The target is a hemerythrin domain-containing protein from Flavobacterium, possibly a single domain of it.

Target sequence: MSESLPIKRAKELQSITVHHHNGLLLSRKIRIGFNKKIEPKRIKKYVDWYYENQIVPHLQLEEELLFPILGNQNELIKRALTDHRRLRRLFKKSEQIEKTLVQIEEEIESHIRFEEHTLYAEIQKFASVEQLTEIEEAHSKMAFIENEEDQFWN

Starting minibinder sequence: MSEAERLLERTVKGIKKLAKELGLEIPSEELEEMAEYAKKLVKEYLKLGFDEEEIIELALFFSFLPFGYSVNEEVEEQIKKIVQ

This is the structural model for those sequences.
Amino acid sequence: MSESLPIKRAKELQSITVHHHNGLLLSRKIRIGFNKKIEPKRIKKYVDWYYENQIVPHLQLEEELLFPILGNQNELIKRALTDHRRLRRLFKKSEQIEKTLVQIEEEIESHIRFEEHTLYAEIQKFASVEQLTEIEEAHSKMAFIENEEDQFWN
Amino acid sequence: MSEAERLLERTVKGIKKLAKELGLEIPSEELEEMAEYAKKLVKEYLKLGFDEEEIIELALFFSFLPFGYSVNEEVEEQIKKIVQ
């Protein structure tokens, strides 16, 4: 009997996939930087830009518009909020840069997969049309514009 | 056959194999849309300089999400097998 079949994702939540896609690309860019032996401080400079311009707004959108759909007592939301606090702490570290980059690379990928695997499917079950519309409108104001200053992965 | 054409072919075959291994009965029109989306991803990843295995892994991962198929642990395991 087939039990783990994926569910259809609401159109309004599919637009957030761009942020998750770019977050997984960040993980790969860090890995490529290590493989090319790029100076960790160069990698960290890009990661700092990515945090301020992409991660902070994305985490805030999720915390303000998505997570309340299930509420703070939901175990998946508790995990997601714990992950968000951990990620913010890692991105803000300016010490042990190489170790921190390895942790960011691994933990952002793990967190994105948790959200894509489990959390968004659950949120979708309870989201109202009005909530989904609000999410789509908020997300439409966010655009990914790649930093062209130092693309060390190229 | 160029590197890009080979990667595109591997990725399209990977989508079909993944759907089969997961027991998904995906309409042929939807499979075609997934394949076209995956081709766009492969081209993007090539421009970013990713290696072949990472390109295929990410293209398989993200070709299912816009069509509403979540990626769980079983899906990820199958993706790894297809990439190897």

Every structure and outcome here is a computed prediction, with no measured affinity behind it.

Problem: The first mutant changes the binder's phenylalanine 61 to tyrosine and asparagine 72 to glutamine. Phe61 rests against target Arg113, and Asn72 hydrogen-bonds to the backbone of target Ser4. How does it compare with the start?

Solution: The pair is computed to be neutral and is not kept. Both new side chains only graze the target, and binder Glu54 loses its salt bridge to target Arg31. The contacts do not explain why these losses cost so little.

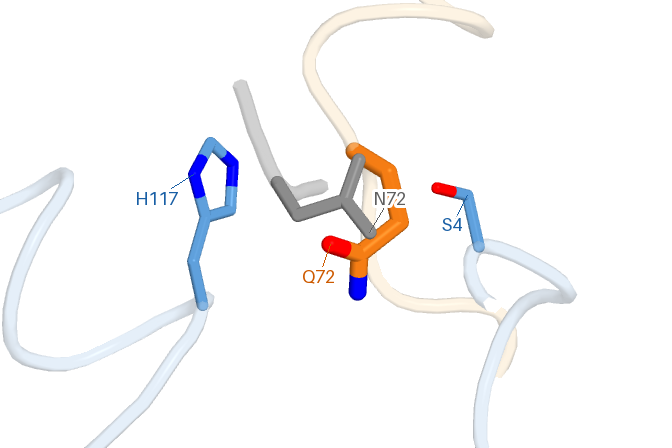
Asparagine 72 to glutamine near target Ser4 and His117, with the old side chain gray, the new one orange and target residues blue. Dashes in these pictures mark polar contacts in a single prediction; the text goes by what most predictions agree on, which may be fewer bonds.

Problem: Take leucine 48 to isoleucine, serine 70 to glycine and glutamate 76 to aspartate. Leu48 lies against target Leu25, loop residue Ser70 has little contact, and Glu76 pairs with target Arg113 and His117. What happens?

Solution: This mutant is computed to be favorable and becomes the best design so far. Ile48 adds contact with target Lys29, Asp76 retains the Arg113 salt bridge, and Gly70 forms a backbone hydrogen bond with target Ile7. Glycine's flexibility may let the loop settle, though no edit can be credited alone.

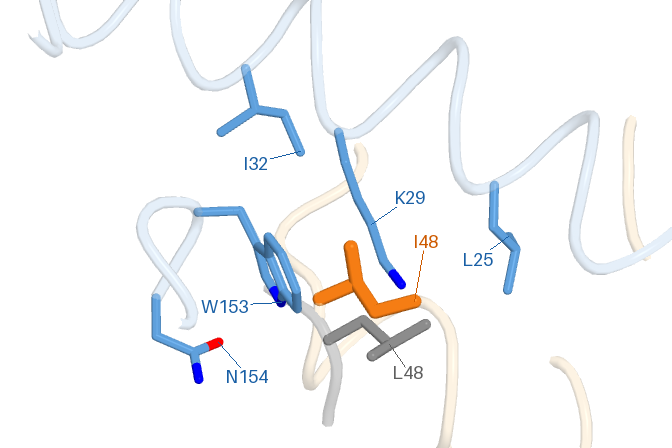
Leucine 48 to isoleucine beside target Leu25, Lys29 and Ile32.

Problem: In the binder's second helix, Tyr45 touches target Leu25 and hydrogen-bonds to His21. In its third, Glu54 forms salt bridges with target Arg28 and Arg31. What follows from tyrosine 45 to tryptophan with glutamate 54 to valine?

Solution: The result is computed to be strongly unfavorable, and both edits are dropped. No reliable binding arrangement emerges. Valine cannot pair with arginine and tryptophan may crowd His21, so either could be responsible.

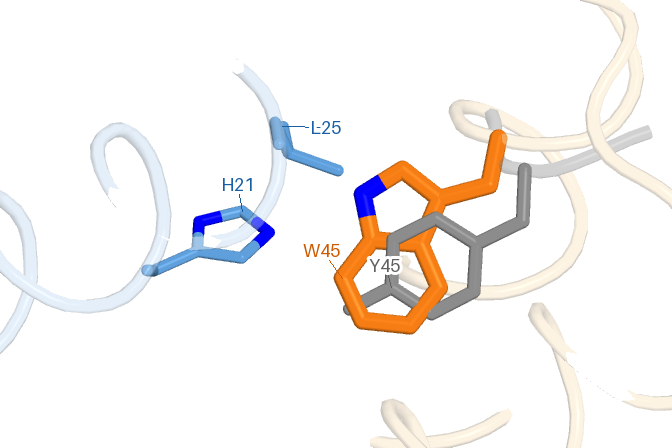
Tyrosine 45 to tryptophan near target His21 and Leu25.

Problem: Binder Lys47 brushes target Asn154, while Phe61 now leans on target Glu116. How do lysine 47 to leucine and phenylalanine 61 to isoleucine fare?

Solution: They are computed to be unfavorable and are discarded. Leu47 stays peripheral, Ile61 makes only glancing contacts, and binder Ile48 comes away from target Leu25 and Lys29. Isoleucine may lack the ring's reach, although the neighbor of Ile48 has changed too.

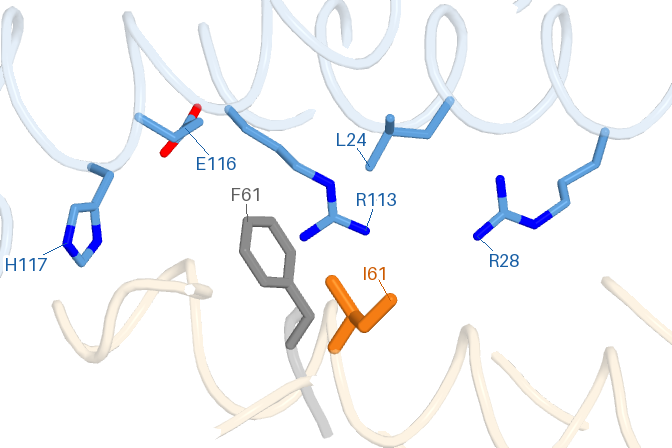
Phenylalanine 61 to isoleucine among target Leu24, Arg28, Arg113, Glu116 and His117.

Problem: Consider tyrosine 45 to glutamine with phenylalanine 62 to tyrosine. Tyr45 bonds to target His21, and Phe62, in the third helix, nestles among target Thr17, His20, His21 and Leu24. What is the effect?

Solution: Computed to be strongly unfavorable, this mutant is set aside. The model cannot place it on the target with confidence. An added hydroxyl might not fit the close quarters around Phe62, but glutamine could also be the cause.

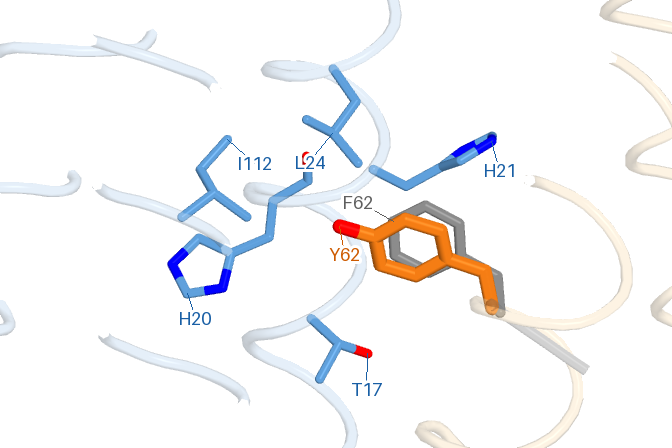
Phenylalanine 62 to tyrosine among target Thr17, His20, His21 and Leu24.

Problem: The fourth helix receives glutamate 73 to glutamine and aspartate 76 to proline. Glu73 skims target His117, while Asp76 touches it and forms a salt bridge with Arg113. Which way does this go?

Solution: The edits are computed to be unfavorable and are not retained. Gln73 stays marginal, and Pro76 touches His117 without the salt bridge. Proline has neither a charge nor a backbone NH, so it may weaken both the pairing and the helix.

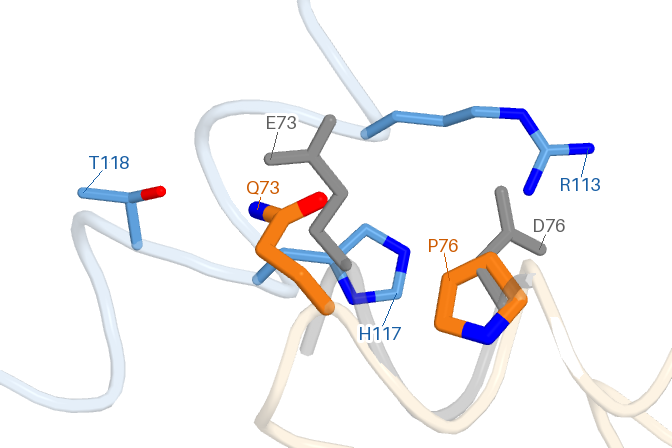
Aspartate 76 to proline and glutamate 73 to glutamine near target Arg113, His117 and Thr118.

Problem: Binder loop residue Phe50 covers target Leu25, Arg28 and Ile32, whereas Leu58 in the third helix has only faint contacts. What comes of phenylalanine 50 to methionine plus leucine 58 to isoleucine?

Solution: The combination is computed to be favorable, and both edits carry forward. Met50 lies against Arg28 alone and Ile58 remains loosely engaged, while binder Asp76 gains a hydrogen bond to target His117. The local contacts offer no clear reason for the gain.

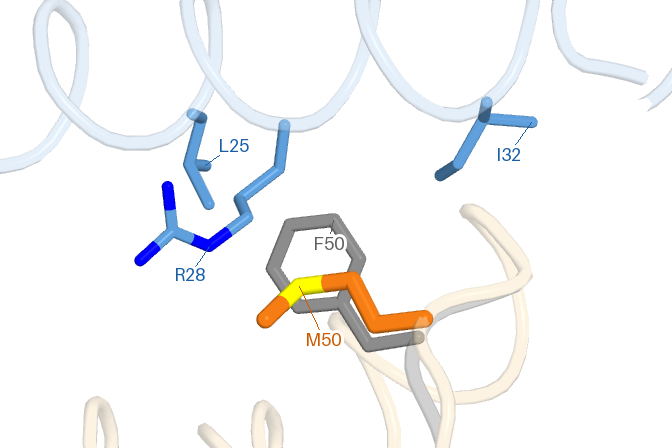
Phenylalanine 50 to methionine beside target Leu25, Arg28 and Ile32.

Problem: Glu57, in the binder's third helix, forms a salt bridge with target Arg113. What does glutamate 57 to phenylalanine do?

Solution: This single edit is computed to be unfavorable, so glutamate stays. The ring rests on Arg113, and binder Asp76 loses its hydrogen bond to target His117. Contact with the arginine apparently cannot substitute for complementing its charge.

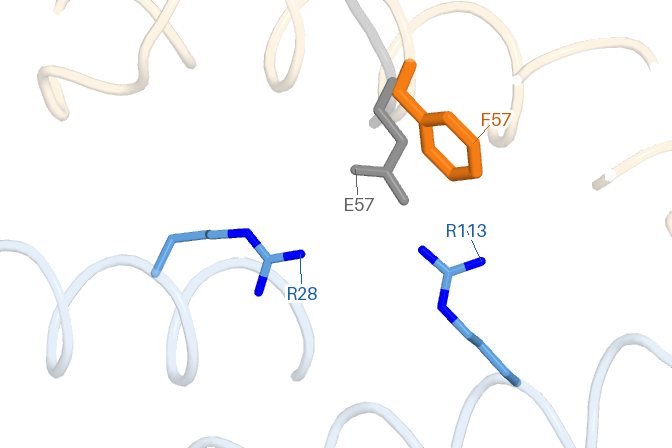
Glutamate 57 to phenylalanine near target Arg28 and Arg113.

Problem: Binder Phe67 only just reaches target Lys8. How does phenylalanine 67 to aspartate compare?

Solution: It is computed to make no real difference and is not adopted. Asp67 hydrogen-bonds to Lys8 through its backbone, as Phe67 did in the starting design. Such a bond needs no particular side chain, which may explain the tolerance.

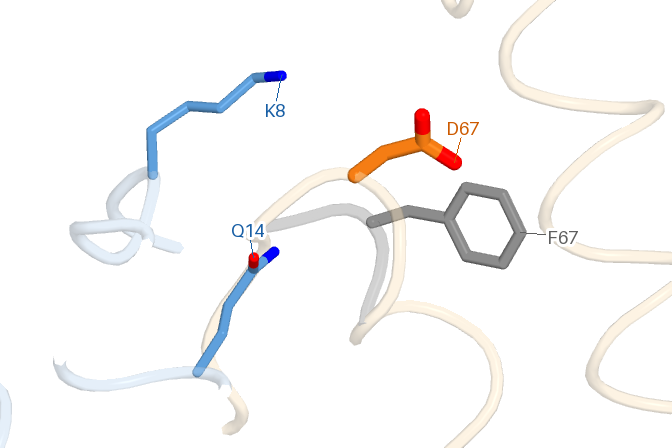
Phenylalanine 67 to aspartate near target Lys8 and Gln14.

Problem: In the loop after the binder's third helix, Tyr69 leans against target Lys8. What results from tyrosine 69 to methionine?

Solution: The computed effect is neutral, and tyrosine remains. Met69 meets target Arg9 and Ala121 instead. Binder Pro66 gains a backbone hydrogen bond with Arg9, but Ile48 leaves target Leu25 and Lys29, so gains and losses may cancel.

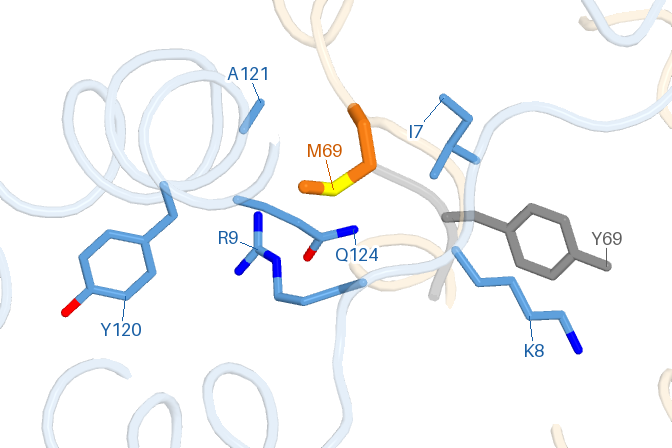
Tyrosine 69 to methionine near target Lys8, Arg9 and Ala121, with the old binder laid onto the new pose.

Problem: Now make glutamate 54 to aspartate and proline 66 to tyrosine. Glu54 pairs with target Arg28 and Arg31, and Pro66 grazes target Gln14. What is the outcome?

Solution: Computed to be favorable, this mutant takes over as the best design so far. Asp54 preserves both salt bridges, and the backbone of Tyr66 hydrogen-bonds to Gln14. Replacing proline frees a backbone NH, a plausible benefit, although the shorter acid may also contribute.

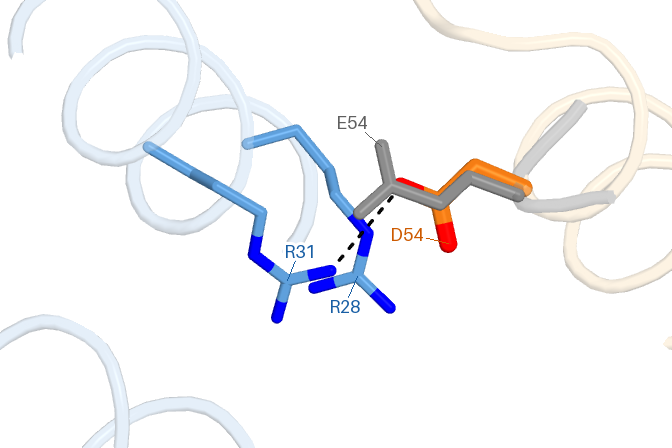
Glutamate 54 to aspartate facing target Arg28 and Arg31.

Problem: Binder Met50 touches target Arg28, and loop residue Gly68 shares a backbone hydrogen bond with target Arg9. How do methionine 50 to glutamine and glycine 68 to glutamate perform?

Solution: Together they are computed to be strongly unfavorable and are rejected. The modelled complex is too uncertain to read. A side chain at 68 could obstruct the close backbone approach, or glutamine could be too polar for position 50.

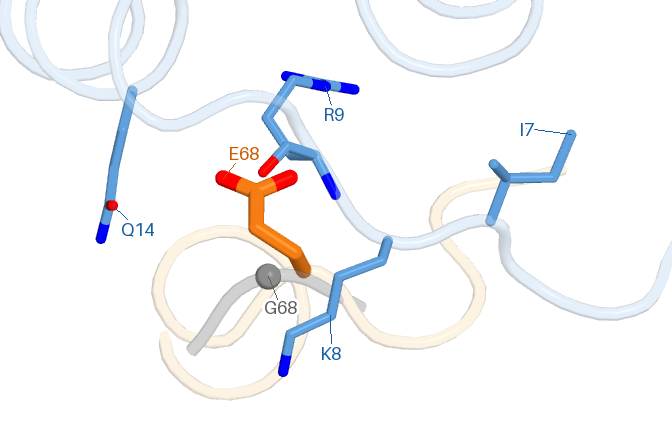
Glycine 68 to glutamate near target Ile7, Lys8, Arg9 and Gln14, with the mutant laid onto the earlier design's pose.

Problem: This mutant combines aspartate 54 to glutamate, phenylalanine 62 to leucine and glycine 70 to alanine. Asp54 pairs with target Arg28 and Arg31, Phe62 contacts Thr17, His20, His21 and Leu24, and Gly70 bonds to the Ile7 backbone. How does it do?

Solution: The set is computed to be strongly unfavorable, and none of it is kept. Glu54 and Ala70 preserve their predecessors' contacts, but Leu62 misses Thr17 and His20. An underfilled site at 62 is the likeliest explanation, though that edit is not tested alone.

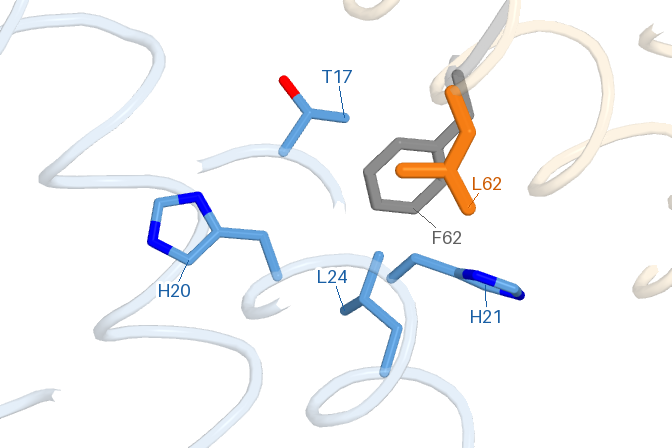
Phenylalanine 62 to leucine among target Thr17, His20, His21 and Leu24.

Problem: Leu41, in the binder's second helix, brushes target His21, while Asp54 engages target Arg28 and Arg31. What about leucine 41 to isoleucine with aspartate 54 to glutamine?

Solution: The computed outcome is strongly unfavorable, so both edits are abandoned. Ile41 settles against His21, but Gln54 hardly reaches the arginines, and binder Phe62 loses target Thr17. The missing negative charge probably matters, consistent with the earlier valine mutant.

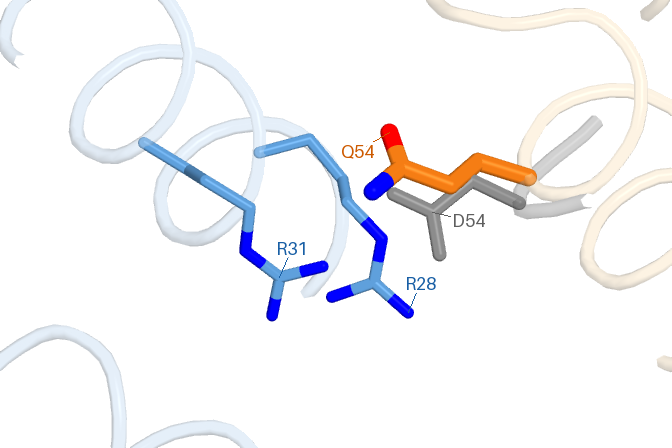
Aspartate 54 to glutamine facing target Arg28 and Arg31.

Problem: Binder Tyr45 lies against target His21 and Leu25 and hydrogen-bonds to the histidine. What does tyrosine 45 to glutamate bring?

Solution: The edit is computed to be favorable and joins the best design so far. Glu45 keeps the hydrogen bond, while binder Leu41, Ile48 and Met50 gain contact with target His21, Ile32 and Leu25, respectively. Binder Gly70 loses its backbone bond and Asp76 its salt bridge. A carboxylate may suit the histidine while leaving neighbors room to close in.

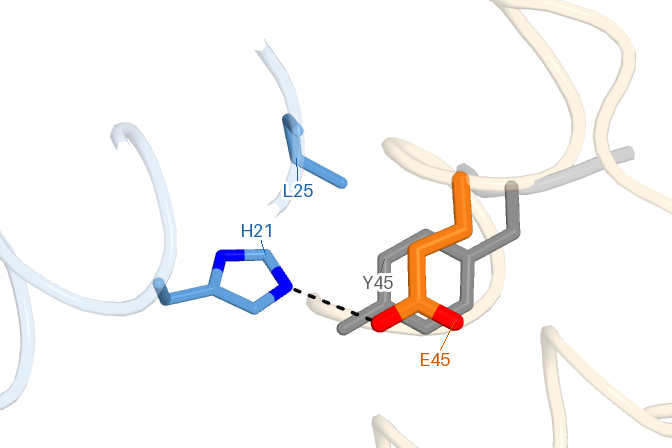
Tyrosine 45 to glutamate near target His21 and Leu25.

Problem: Try leucine 41 to isoleucine, glutamate 45 to aspartate and tyrosine 66 to phenylalanine. Leu41 and Glu45 both meet target His21, and Tyr66 touches target Gln14 and Val18. Where does this leave the design?

Solution: These edits are computed to be unfavorable and are left out. The His21 contacts persist, but Phe66 misses Val18, and binder Met50 and Ile58 lose target Leu25 and Leu24. Small shifts may loosen the fit, with no single edit clearly responsible.

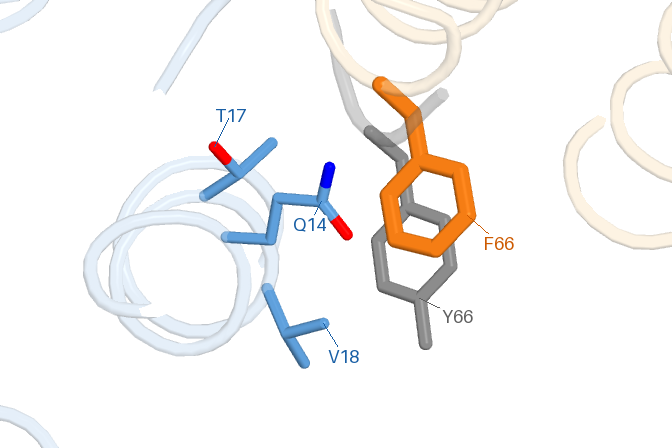
Tyrosine 66 to phenylalanine near target Gln14, Thr17 and Val18.

The best design overall is the mutant that introduces Glu45, also carrying Ile48, Met50, Asp54, Ile58, Tyr66, Gly70 and Asp76. It is computed to be far more favorable than the start, with a confidently modelled interface.

Final sequence: MSEAERLLERTVKGIKKLAKELGLEIPSEELEEMAEYAKKLVKEELKIGMDEEDIIEIALFFSFLYFGYGVNEEVDEQIKKIVQ

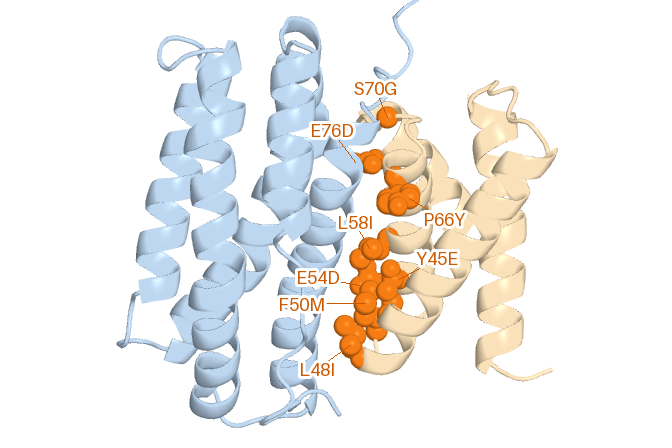
The whole final complex, with the target pale blue, the binder pale orange and side chains that differ from the start as orange spheres.

The predictions favor acids at binder position 54, facing target Arg28, at 57, facing Arg113, and at 45 and 76, hydrogen-bonding to His21 and His117. They favor phenylalanine at 62, among target Thr17, His20, His21 and Leu24, with a ring at 61 and nonpolar Leu41, Ile48, Met50, Ile58 and Leu65 covering the surrounding helical surface. Tyrosine at 66 suits target Gln14 and Val18, and glycine at 68 lets the backbone meet Arg9. Positions 67 and 69 appear tolerant.

The predictions disfavor trading the acid at 57 for phenylalanine. On the less certain evidence of combined edits, they also argue against an uncharged residue at 54, leucine or tyrosine at 62, glutamate at 68 and proline at 76.